Designing a minibinder against DNA polymerase III subunit psi

The target is the psi subunit of DNA polymerase III from Vibrio.

Target sequence: MSFRQQDYLQEMGIQRWILHRPQLVHGVSSQTVDLEDSCQLLIVSPVLPEGKFATLFEKVLKSFSVAADESMYIHPENLHRLGKHALKWVWFAGCQPVEGIAPRQLVSPLLSLIEGNPLHRRELWRQICAYQESDV

Starting binder sequence: NMSPKERRREKRRLKRLMRKVLTQIEEKFGNPRARKIRQILEGFMEIFEVEDLRDVLGEIRDYLNQ

Every structure and outcome described here is a computed prediction, and none is a laboratory measurement.

The starting binder serves as the baseline until a variant improves on it. The first variant, K36T/I40W, alters the binder's second helix, where K36 grazes target Q132 and V136, and I40 rests against target I128, C129 and Q132. It comes out behind in the prediction, with no reliable placement on the target. Tryptophan may be too large for the space isoleucine fills, although its effect cannot be separated from that of K36T.

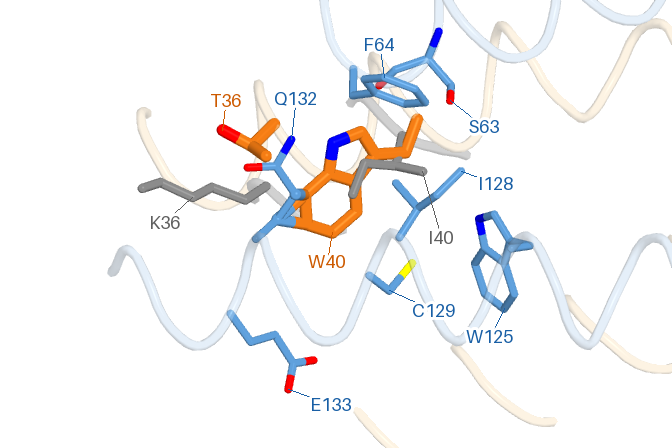
K36T/I40W near target residues including I128, C129 and Q132, with old side chains in gray, new ones in orange and target residues in blue. Each close-up shows one of several predicted models, with close polar atoms joined by dashes; some don't hold up in repeat predictions, and the text doesn't count them.

V56E puts a carboxylate on the binder's third helix, replacing a valine that lies against target R122 and W125. The variant is a poorer predicted binder, and its position is uncertain. Glutamate could in principle pair with the arginine, but the cost of burying a charge against the tryptophan probably outweighs any such gain.

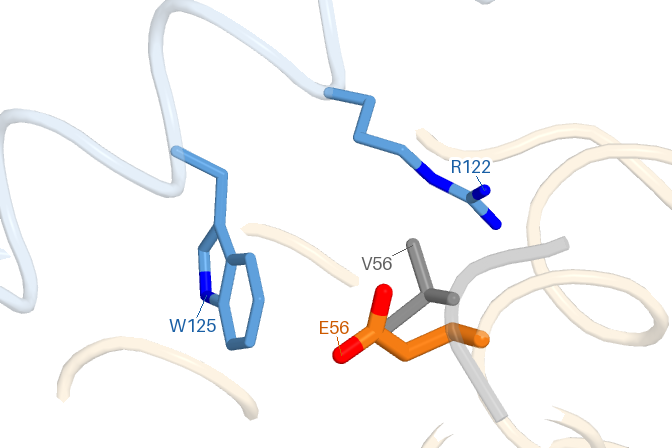
V56E beside target R122 and W125.

Binder E46, on the second helix, leans on target K59 and forms a backbone hydrogen bond with it. With E46Y, the prediction is essentially unchanged, so the baseline stays. Tyrosine keeps the packing without the hydrogen bond, while binder Q39 gains a hydrogen bond to target S65. A negative charge seems dispensable at position 46.

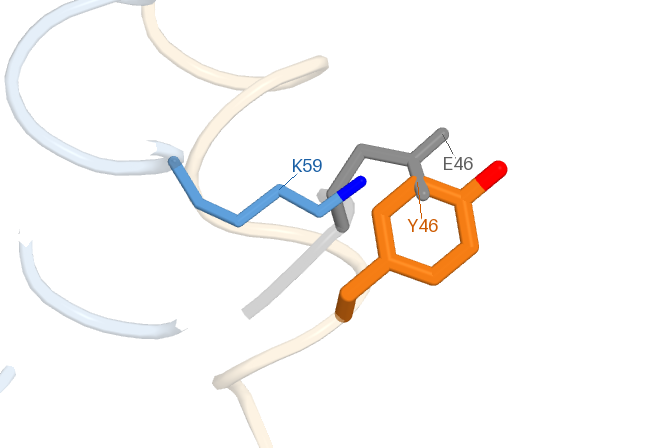
E46Y beside target K59.

D52S removes a third-helix aspartate that touches target P118 and R121 and forms a salt bridge with the arginine. This variant falls behind the baseline, and no dependable complex is predicted. Serine is short and neutral, so loss of the charge pair is the likely cause.

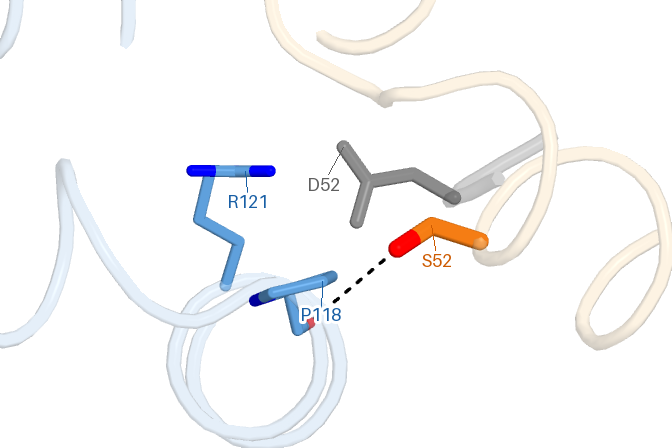
D52S with target P118 and R121.

I47S changes the end of the second helix, where isoleucine sits against target L56, K59 and V60. The result is a poorer predicted binder without a well-defined binding mode. A small hydroxyl side chain presumably cannot cover the nonpolar surface formed by leucine, valine and the hydrocarbon stem of lysine.

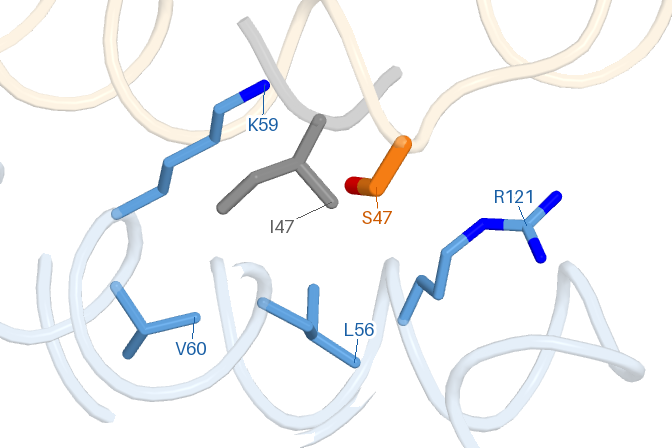
I47S among target L56, K59, V60 and R121.

P32L replaces a proline early in the second helix that has no lasting contact with the target. The variant comes out ahead in the prediction and becomes the baseline. Leucine makes no lasting contact either, though binder Q39 gains a hydrogen bond to target S65. That bond also appears with E46Y, which brings no improvement, so the contacts alone do not explain the result. Leucine may subtly change how the helix begins.

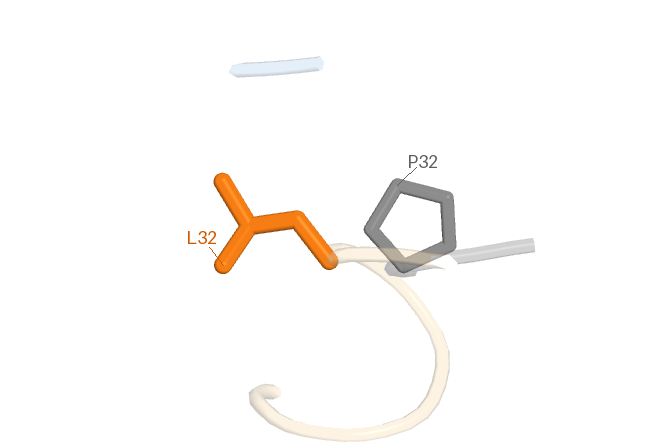
P32L, with no target residue close enough to show.

F44D/I47Q makes two second-helix positions polar. Binder F44 nestles among target V60, S63, L124, W125 and I128, while I47 meets target L56, K59, V60 and R121. The pair lands far behind in the prediction, and the binder cannot be placed with confidence. The mutations probably dismantle the hydrophobic center of the interface, where an aspartate would be costly to bury, but the share of each is unknown.

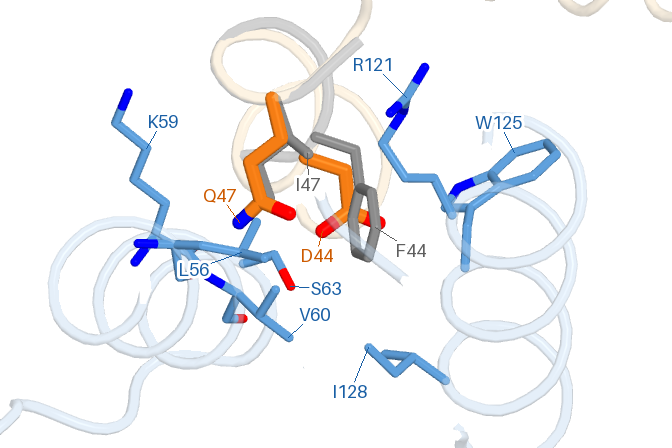
F44D/I47Q laid onto the baseline's pose, with target residues including L56, V60, W125 and I128.

M2L/D62E combines conservative mutations in the binder's N-terminal loop and third helix, at positions that do not consistently touch the target. The prediction is level with the baseline, and neither mutation is kept. The new side chains also stay out of the interface, which fits the lack of effect.

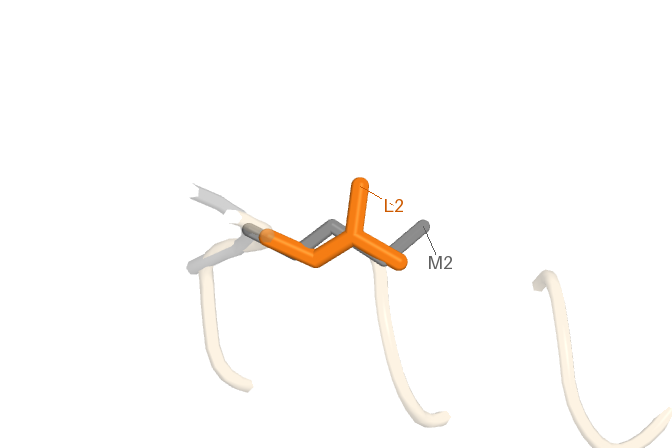
M2L, with no target residue within drawing range.

D52K reverses the charge of the binder aspartate that rests on target P118 and pairs with target R121. This is a far poorer predicted binder, with no settled position on the target. Lysine cannot form the salt bridge and is probably repelled by target R121 and R122.

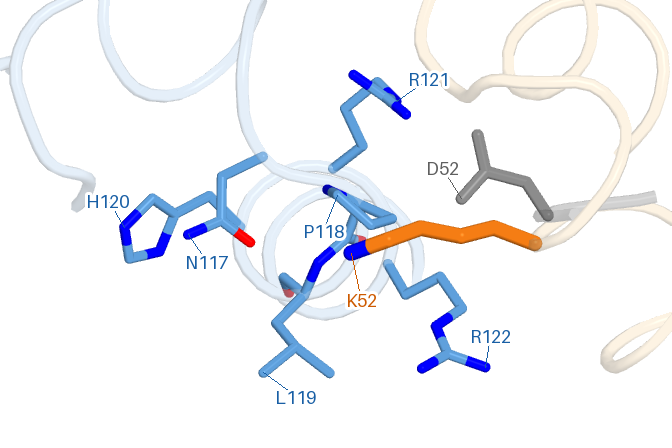
D52K laid onto the baseline's pose, with target residues including P118, R121 and R122.

I37L/D55E changes an isoleucine on the second helix that contacts target C129, and an aspartate on the third that lies against target R122 and forms a salt bridge with it. The variant comes out far ahead in the prediction, and both mutations join P32L in the baseline. Binder L37 only brushes target W125 and C129, and E55 stays against R122 without the salt bridge. These contacts do not account for so large a gain. Leucine and glutamate both favor helices more than the residues they replace, so steadier helices are one possibility, but neither mutation can be credited alone.

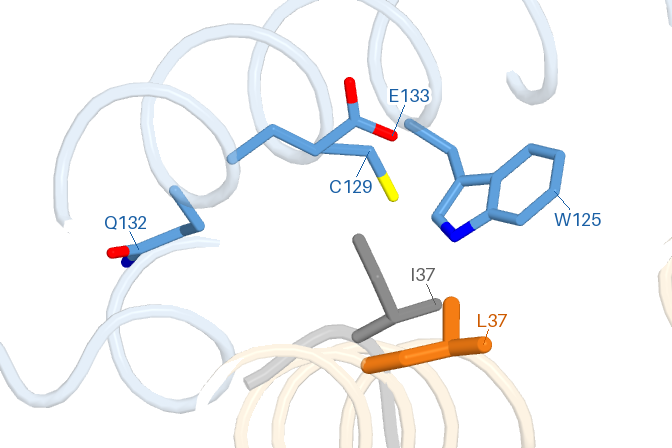
I37L with target W125, C129, Q132 and E133.

T23D adds a negative charge to the binder's first helix, where threonine has no regular partner on the target. It makes no appreciable difference to the prediction and is not retained. The aspartate finds no partner either, suggesting that this site has little bearing on the interface.

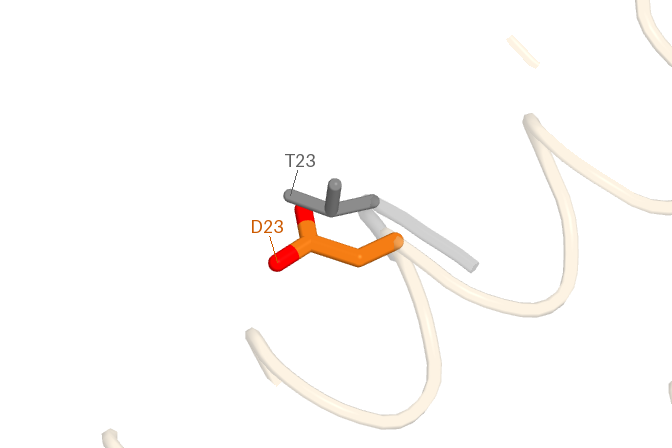
T23D, with no target residue near enough to draw.

I40Y introduces an aromatic ring where the binder's isoleucine fits against target I128, C129 and Q132. Predicted binding is far poorer, and no convincing complex emerges. This single mutation supports what K36T/I40W suggests: the site seems to suit a compact aliphatic side chain and to lack room for a large ring.

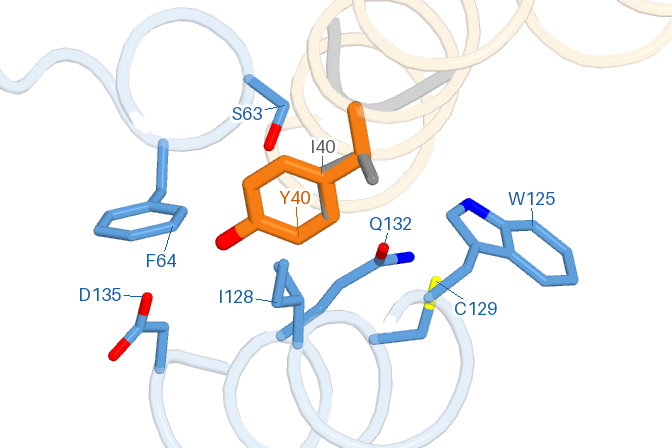
I40Y among target residues including S63, W125, I128, C129 and Q132.

V56N swaps the third-helix valine, which in this baseline contacts target W125, for an amide of similar size. It comes out far behind in the prediction, leaving the binder's placement unresolved. Since neutral asparagine and charged glutamate both do poorly here, the shared problem is likely a polar group where the tryptophan needs a nonpolar neighbor.

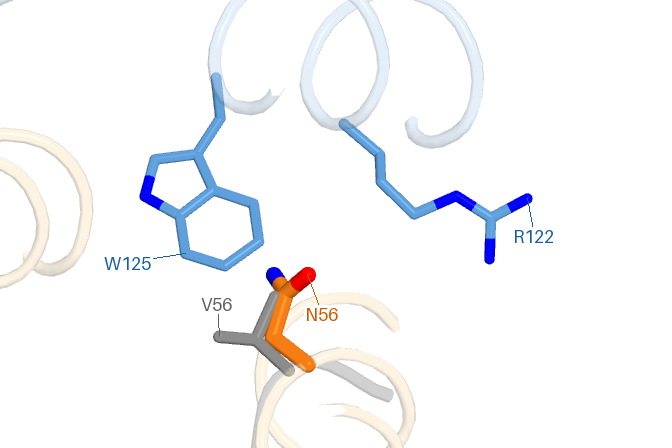
V56N next to target R122 and W125.

Binder R33, early in the second helix, lies against target E133. Reversing its charge with R33E gives a poorer predicted binder. The new glutamate holds no stable contact with the target, plausibly because it is shorter than arginine and is repelled by the carboxylate of E133.

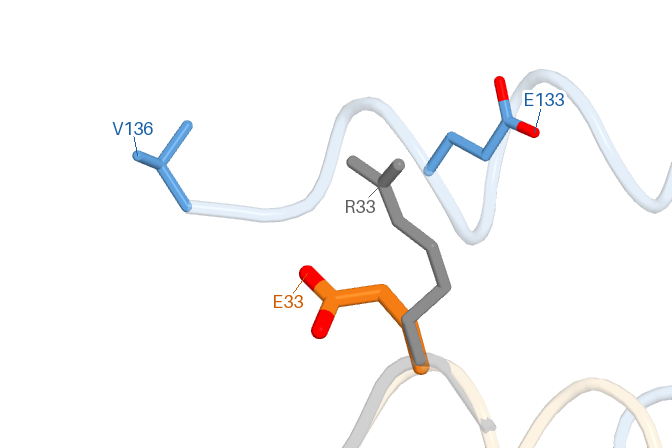
R33E near target E133 and V136.

D52W places a bulky indole where the binder's aspartate now touches target P118 and forms salt bridges with both R121 and R122. The prediction puts this variant far behind, with no trustworthy bound arrangement. Tryptophan can stack against arginine or proline, but here that apparently cannot replace a small, negatively charged group.

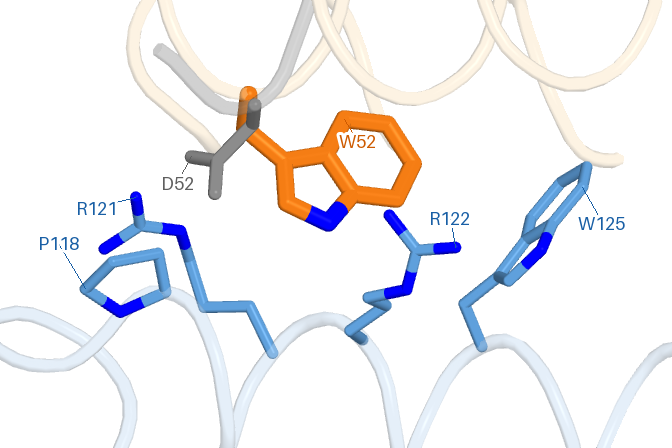
D52W with target P118, R121, R122 and W125.

E51D/E55D shortens two glutamates on the third helix, returning position 55 to its starting residue. Binder E51 lightly touches target R122, and E55 lies against it. The variant comes out behind in the prediction. D51 loses the light contact, while D55 keeps the packing and regains the salt bridge to R122, so an added salt bridge does not guarantee a better design. The result is consistent with glutamate suiting this helix better, though either mutation could be responsible.

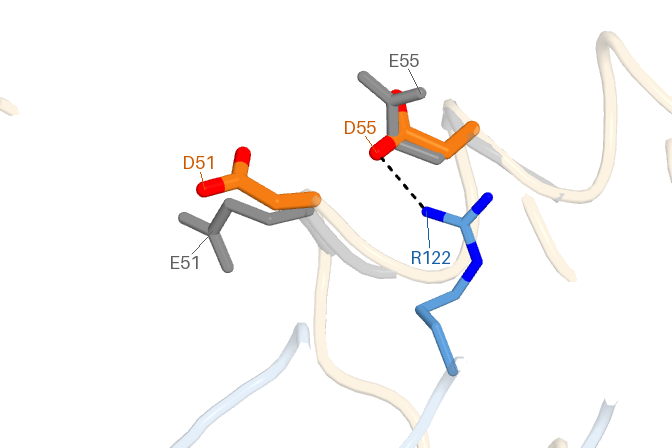
E51D/E55D beside target R122.

R33K/D52N keeps the positive charge of the binder residue that contacts target E133, and neutralizes the aspartate that sits by target P118, R121 and R122. It is a far poorer predicted binder. K33 only skims E133. N52 stays against P118 and hydrogen bonds to its backbone, but the salt bridges at this position are gone, and a new one from binder E49 to target R121 does not rescue the variant. The other results at position 52 make the lost charge a likely cause, although R33K may contribute.

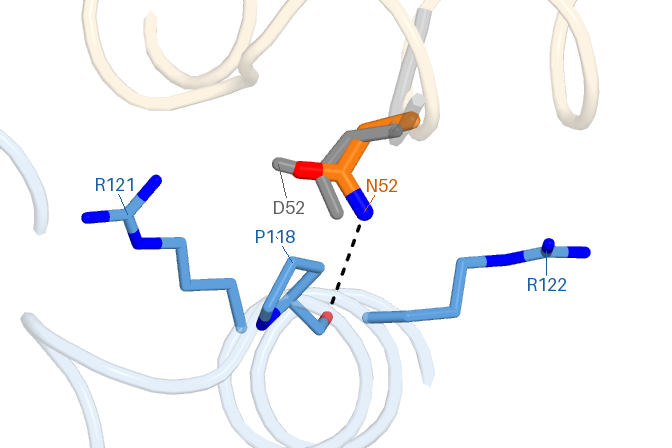
D52N with target P118, R121 and R122.

E49Q removes a charge from the loop between the second and third helices, where glutamate makes marginal contact with target R121. The variant is about even with the baseline in the prediction and is set aside. Glutamine touches R121 just as lightly, so this peripheral charge appears to matter much less than that of binder D52.

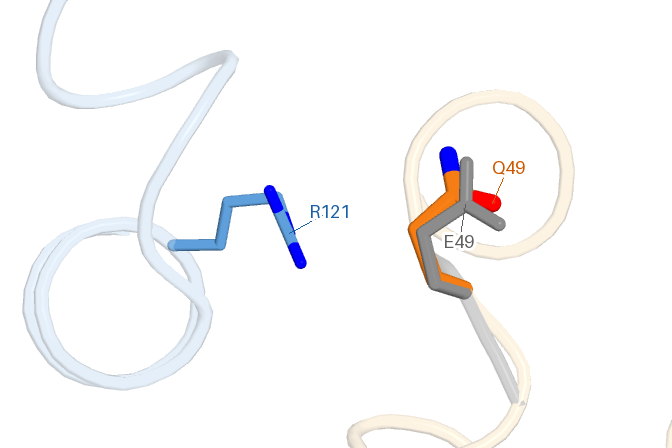
E49Q near target R121.

L41A trims a second-helix leucine that presses against target W125 down to a methyl group. The variant is a better predicted binder and becomes the baseline. Alanine still touches W125, and its neighbors close in: binder L37 and I40 now pack against that tryptophan, and binder E59 forms a hydrogen bond with it. The larger leucine probably holds the ring away from these side chains, whereas alanine lets it settle among them.

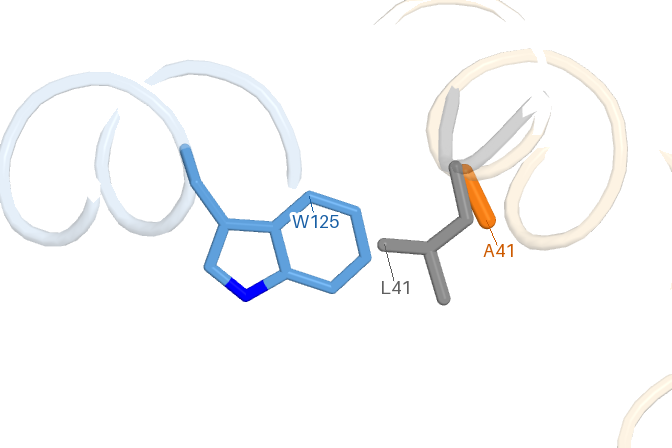
L41A against target W125.

The best design overall carries P32L/I37L/L41A/D55E. It comes out far ahead of the starting binder in the prediction, and its interface is modelled with confidence.

Final binder sequence: NMSPKERRREKRRLKRLMRKVLTQIEEKFGNLRARKLRQIAEGFMEIFEVEDLREVLGEIRDYLNQ

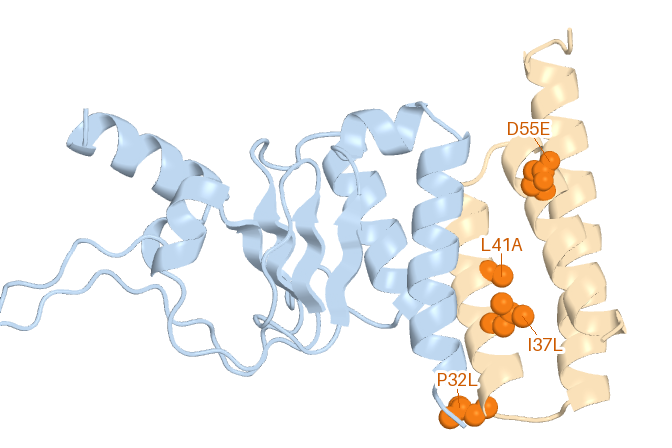
The final complex, with the target in pale blue, the binder in pale orange and the side chains that differ from the start as orange spheres.

The predictions favor a binder that fits closely around target W125 and covers the nonpolar surface beside it. Binder L37, I40, A41, F44, F48 and V56 surround the tryptophan, while F44 and I47 extend the packing across target L56, V60, L124 and I128. Size appears to matter along with hydrophobicity: alanine is preferred to leucine at binder position 41, and isoleucine to a large aromatic at 40. Positions 47 and 56 are best kept nonpolar, as is probably 44, which is only changed together with 47.

Around this center, the predictions favor complementary charges. The clearest case is binder D52, facing target R121 and R122, since every variant that replaces it falls behind. Binder E59 pairs with target R126 and binder K36 with target D135, though neither is tested alone, and arginine suits binder position 33 beside target E133. Leucine at binder position 32 and the L37/E55 combination are also favored, perhaps through their effect on the helices. The changes to avoid are polar groups in the hydrophobic center, large rings at position 40, an acid at 33 and loss of the negative charge at 52.